# A nanobody against the ribonuclease P protein of Deferribacter

Target, the ribonuclease P protein component: MKFTFKKYERIRKKKEFEHVFSSGRWLNSKYVDICYAFGQSRKAGFIVSKKISKKAVIRNKVKRKLREIYRLNKHSLPDNLQLIIVAKKGVDKLKYSDLENEIKTLFNYISDKID

Starting nanobody: QVQLQESGGGLVAAGGSLRLSCAASGNIRRISYLGWYRQAPGKERELVASIGTGGGTNYADSVKGRFTISRDNAKNTVYLAMASLKPEDTAVYYCAAGVYTVDDDDDDDADQELYWGQGTQVTVSS

The site combines target helix residues Phe17, Phe21 and Ser22 with target strand residues Trp26, Ile47 and Val86, bordered by lysines and arginines. Below, target residues are labelled as such, and all others belong to the binder. Numbering is sequential along each chain, not by an antibody scheme.

The structures and binding effects, however plausible, are computed rather than measured. Each design is made from, and compared with, the best so far, called the reference.

## p.Ser32Asn and p.Gly52Asn

For predicted binding, this pair is very harmful. In the reference, Ser32 in CDR1 rests against target Phe21 and Trp26, while Gly52 in CDR2 grazes the same tryptophan. The variant cannot be placed reliably, so crowding by either asparagine is only a possible cause.

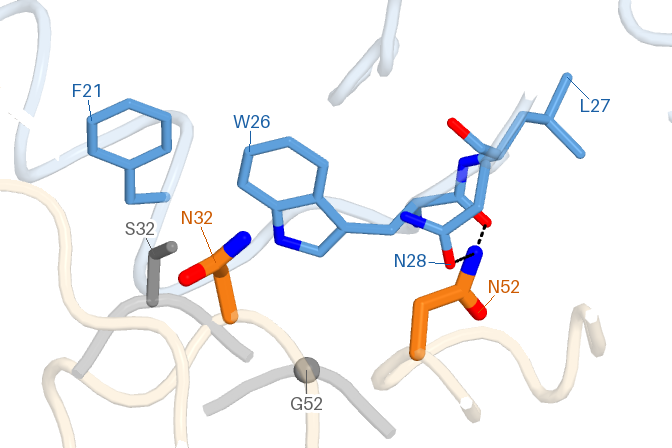
The p.Ser32Asn and p.Gly52Asn sites, with old side chains gray, new ones orange, and target residues, including Phe21 and Trp26, blue. Only one of the repeated predictions is pictured each time, with dashes for its possible hydrogen bonds; only those that persist from model to model count as bonds in the text.

## p.Gly54Gln and p.Asn58Thr

Carrying these CDR2 mutations, the binder is impaired in modelled binding. Gln54 keeps the backbone hydrogen bond to target Ser22, and Thr58 trades contact with target Leu27 for packing and hydrogen bonding at target Trp26. However, the binder shifts, and Ser32 and Tyr33 lose hydrogen bonds, which may outweigh the local gains.

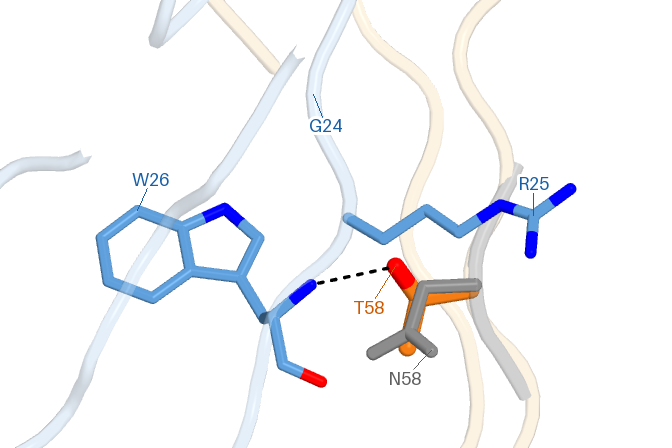
The p.Asn58Thr site near target Arg25 and Trp26, with the old binder superposed on the new pose.

## p.Ser32Asn and p.Tyr33His

Next to the reference, this variant is predicted to bind far worse. Tyr33 originally lies against target Trp26 and hydrogen-bonds to target Asn28 and Asp33. Histidine may not reach those partners, but Ser32 changes too, and no dependable complex emerges.

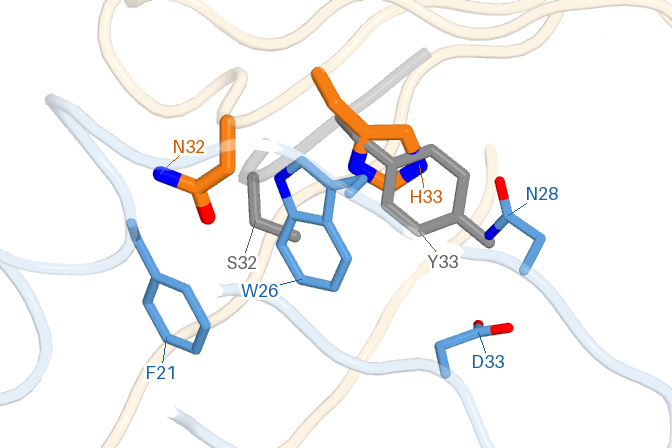
The p.Ser32Asn and p.Tyr33His sites with target Phe21, Trp26, Asn28 and Asp33.

## p.Ser32Glu and p.Asp107Glu

With these mutations, the complex is expected to form far less readily. Glu107 in CDR3 retains the charge with which Asp107 pairs with target Arg12, whereas Glu32 brings bulk and charge to an aromatic surface. The latter seems more disruptive, though the variant's placement is uncertain.

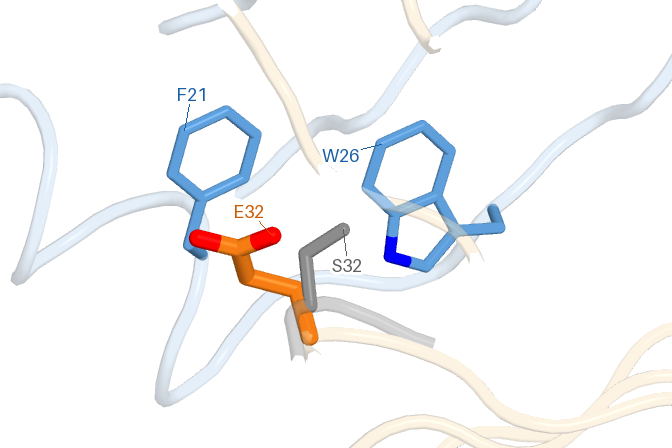
The p.Ser32Glu site, overlaid on the reference pose, with target Phe21 and Trp26.

## p.Tyr33Lys and p.Leu114Met

For computed binding, this pair is essentially inconsequential, and the reference stands. Lys33 still touches target Trp26 and forms a salt bridge with target Asp33, but gives up target Asn28. Met114 brushes target Lys51, where leucine has no steady partner. Gains and losses elsewhere appear to cancel.

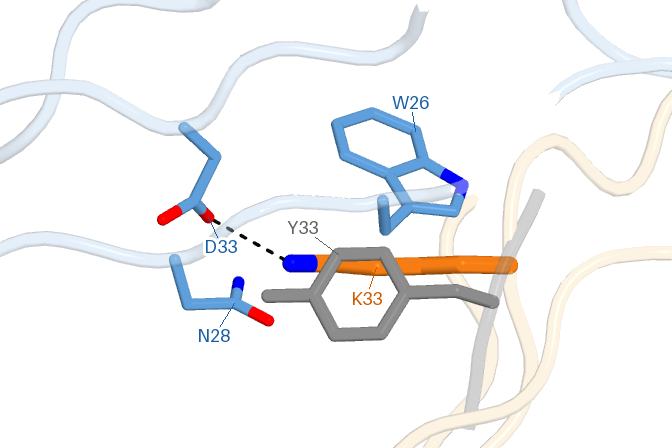
The p.Tyr33Lys site with target Trp26, Asn28 and Asp33.

## p.Gly52Arg and p.Val102Ile

Carrying these mutations, the binder is severely impaired in predicted binding and finds no convincing pose. Arginine may be too long for the space Gly52 occupies beside target Trp26. Isoleucine could also disturb the fit of Val102, in CDR3, against target Lys14 and Phe17.

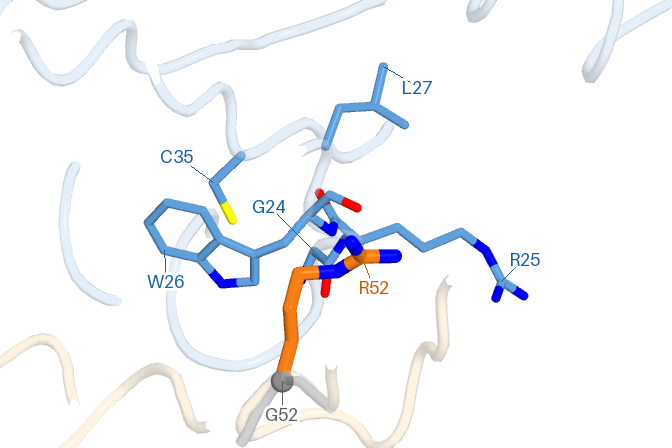
The p.Gly52Arg site, overlaid on the reference pose, near target Gly24, Arg25 and Trp26.

## p.Ser50Tyr and p.Tyr100Ala

This variant is expected to bind much worse than the reference. A bulky ring replaces Ser50, which hydrogen-bonds to target Asn28, while CDR3 loses the Tyr100 ring that meets target Phe21. Either could be costly, and the modelled complex is too uncertain to separate them.

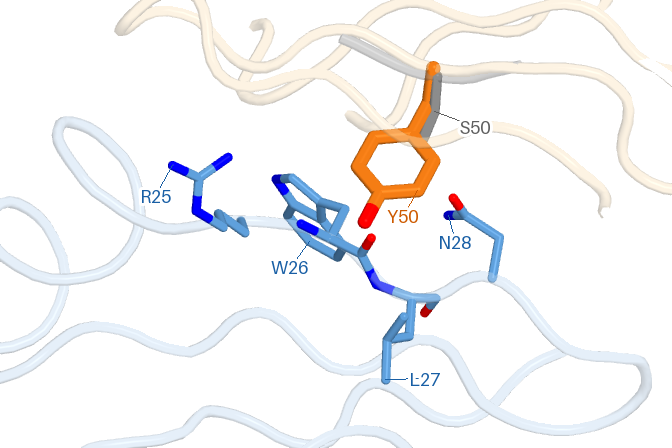
The p.Ser50Tyr site, overlaid on the reference pose, near target Trp26, Leu27 and Asn28.

## p.Asp108Ser and p.Asp111Glu

After these CDR3 mutations, the complex is predicted to form less readily. Position 108 exchanges a salt bridge with target Arg10 for a hydrogen bond to target Lys63. Position 111 leaves target Ser49 to pair with target Lys51. The whole binder sits differently, so these contacts alone do not explain the decline.

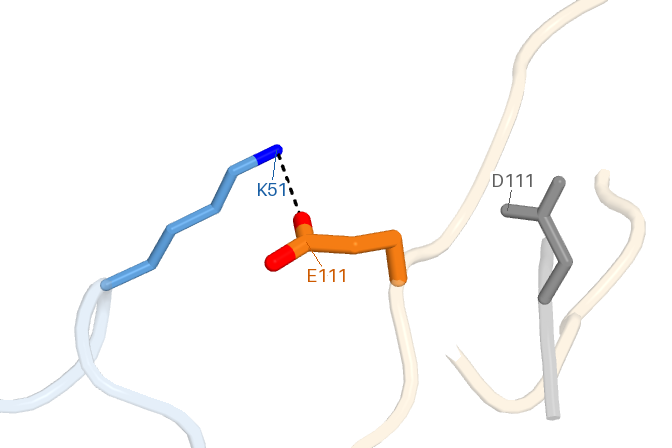
The p.Asp111Glu site and target Lys51, with the old binder superposed on the new pose.

## p.Gly52Tyr and p.Tyr100Val

For modelled binding, this combination is strongly harmful and yields no trustworthy arrangement. Tyrosine in place of Gly52 may crowd target Trp26, and valine probably covers target Phe21 less well than Tyr100 does.

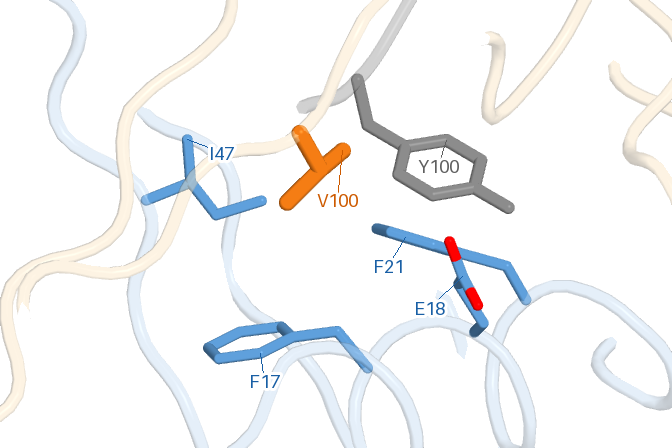
The p.Tyr100Val site with target Phe17, Glu18, Phe21 and Ile47.

## p.Tyr33Glu and p.Asp111Gly

With this pair, the binder is greatly impaired in computed binding, and its position is unresolved. Glu33 could repel target Asp33, which accepts either tyrosine or lysine as a partner. Gly111 also removes the side chain that hydrogen-bonds to target Ser49. The starting nanobody remains the reference.

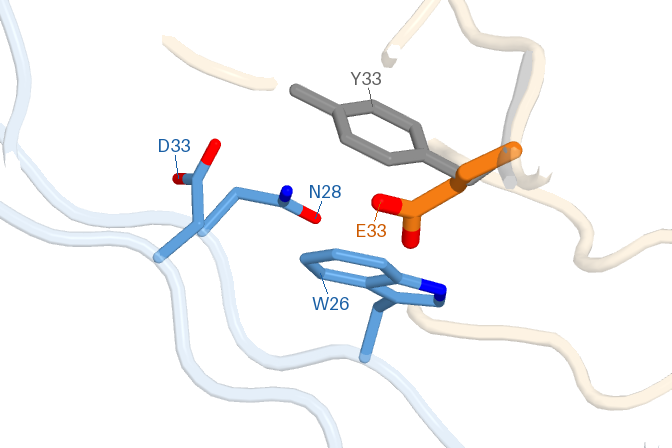
The p.Tyr33Glu site, overlaid on the reference pose, with target Trp26, Asn28 and Asp33.

## p.Thr53Ser and p.Gln112Phe

Next to the reference, this variant is predicted to bind far better, and both mutations are carried forward. Phe112 in CDR3 meets the same residues as glutamine: target Phe21, Trp26, Ile47 and Val86. An aromatic ring plausibly suits this nonpolar patch better than an amide, which is costly to remove from water.

Ser53 in CDR2 settles against target Ser22, which threonine only skims. Ser32 gains hydrogen bonds to target Trp26 and the target Phe21 backbone, while Tyr33, Glu44 and Gly54 lose polar contacts. Neither mutation is tested alone, so the credit belongs to the pair.

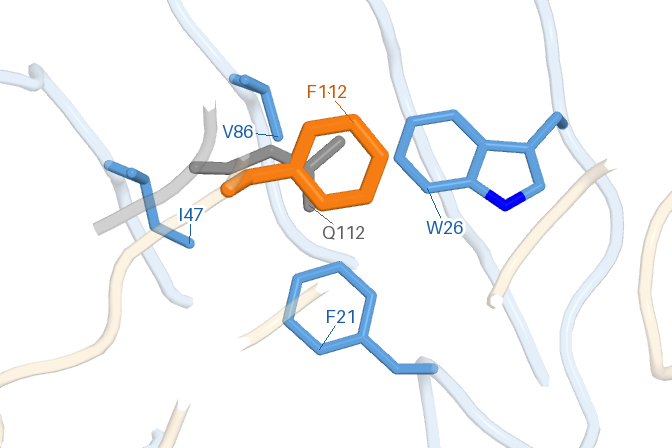
The p.Gln112Phe site with target Phe21, Trp26, Ile47 and Val86.

## p.Gly52Thr and p.Asp111Thr

With these mutations, the complex is expected to form more readily, and this design becomes the reference. Thr52 hydrogen-bonds to the backbone of target Gly24, which glycine hardly touches. Position 111 stays in marginal contact with target Ile47.

Ser53 and Gly54 gain hydrogen bonds to the target Ser22 backbone, although Ser50 loses its bond to target Asn28. A compact hydroxyl side chain may anchor CDR2 in a way asparagine, arginine and tyrosine do not, but those appear with other mutations and on an earlier reference.

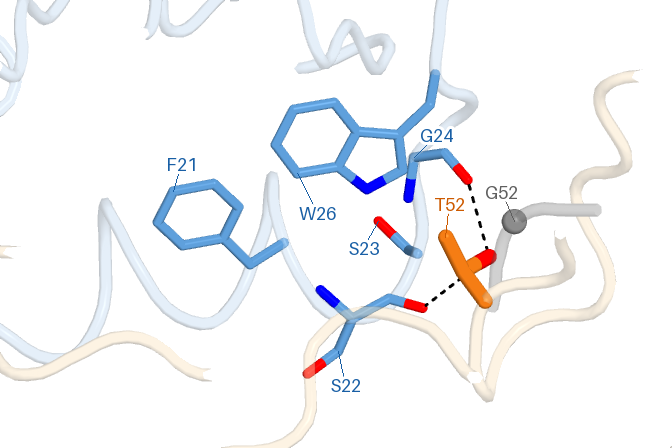
The p.Gly52Thr site near target Ser22, Gly24 and Trp26.

## p.Gly56Tyr and p.Val102Gly

For predicted binding, this pair is highly damaging. Gly56 in CDR2 lightly touches target Gly24 and Arg25, and Val102 rests on target Lys14 and Phe17. Neither replacement keeps a steady contact, and the binder adopts another pose, perhaps through added bulk in one loop and lost packing in the other.

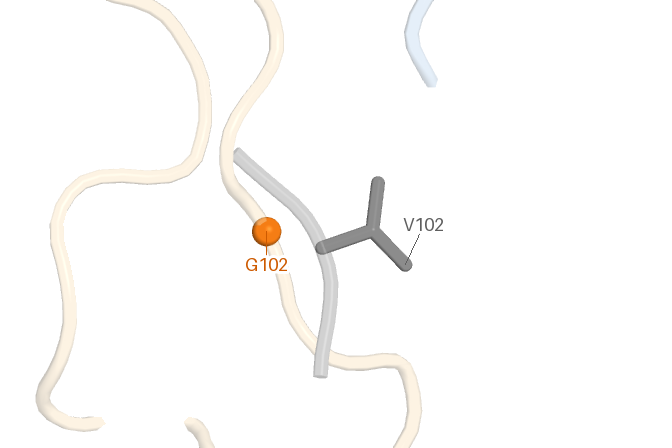
The p.Val102Gly site, with the old binder superposed on the new pose and no target residue near enough to draw.

## p.Ser32Tyr and p.Tyr100Ile

Carrying these mutations, the binder is heavily impaired in modelled binding. In an altered pose, Tyr32 spreads over target Lys14, Phe17, Glu18 and Phe21 but lacks serine's hydrogen bonds. Ile100 merely grazes target Lys14, whereas Tyr100 lies against target Glu18 and Phe21. The new packing apparently fails to compensate.

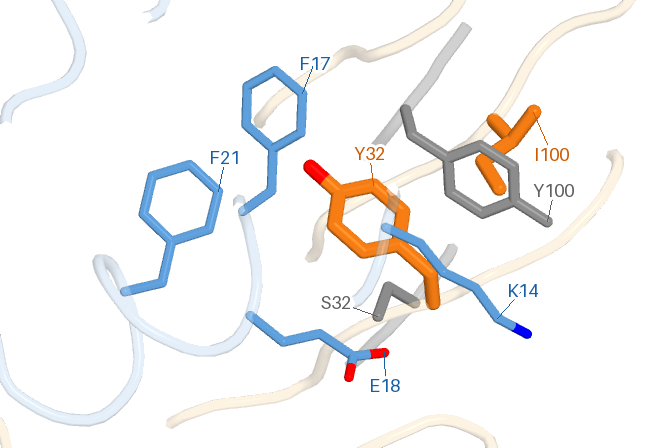
The p.Ser32Tyr and p.Tyr100Ile sites near target Lys14, Phe17, Glu18 and Phe21, with the old binder superposed on the new pose.

## p.Tyr100Gly and p.Asp108Glu

Against the reference, this variant is computed to bind far worse, with no reliable placement. Glycine removes the ring that covers target Glu18 and Phe21. Asp108 now forms salt bridges with target Lys63 and Arg67 in the reference, and glutamate keeps the charge but perhaps not the geometry.

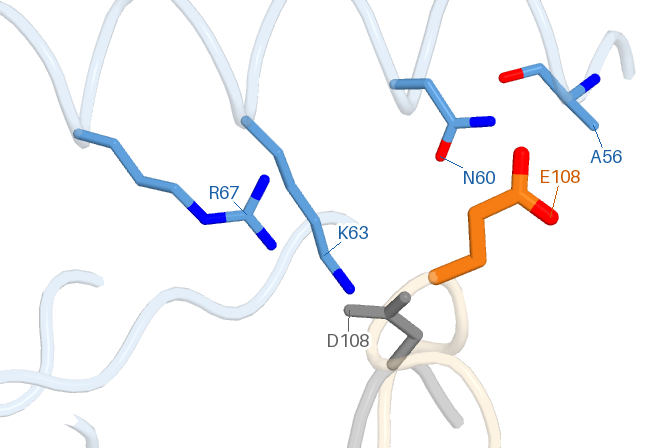
The p.Asp108Glu site, overlaid on the reference pose, near target Lys63 and Arg67.

## The resulting binder

The best design carries p.Gly52Thr, p.Thr53Ser, p.Asp111Thr and p.Gln112Phe. It is predicted to bind far better than the starting nanobody, and its interface is modelled with confidence.

Final sequence: QVQLQESGGGLVAAGGSLRLSCAASGNIRRISYLGWYRQAPGKERELVASITSGGGTNYADSVKGRFTISRDNAKNTVYLAMASLKPEDTAVYYCAAGVYTVDDDDDDDATFELYWGQGTQVTVSS

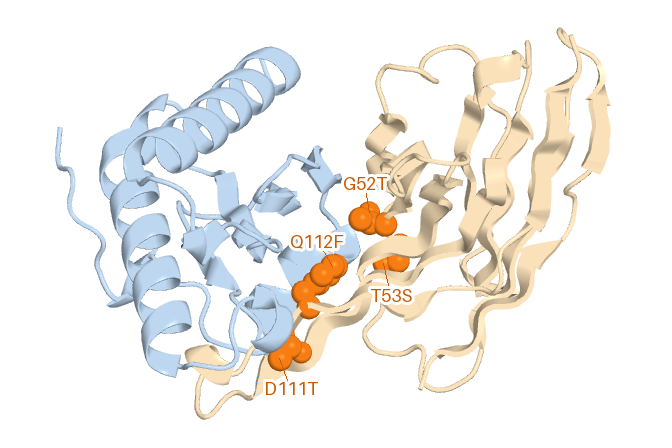
The final complex, with the target pale blue, the binder pale orange and the mutated side chains as orange spheres.

## What the target asks of a binder

The predictions favor aromatic side chains on the nonpolar patch: Phe112 against target Phe21, Trp26, Ile47 and Val86, and Tyr100 beside target Phe21, with Val102 covering target Phe17. They also favor small residues that hydrogen-bond to the target backbone, namely Ser32, Thr52, Ser53 and Gly54. At the basic rim, acidic Asp108 pairs with target Lys63 and Arg67, and Glu113 with target Lys51. Position 33 appears to accept tyrosine or lysine.

The predictions disfavor enlarging Ser32, removing the Tyr100 ring, replacing Val102, putting long or bulky residues at 50, 52 or 56, and setting an acid opposite target Asp33. Because every design changes a pair of residues, each single-position preference remains an inference.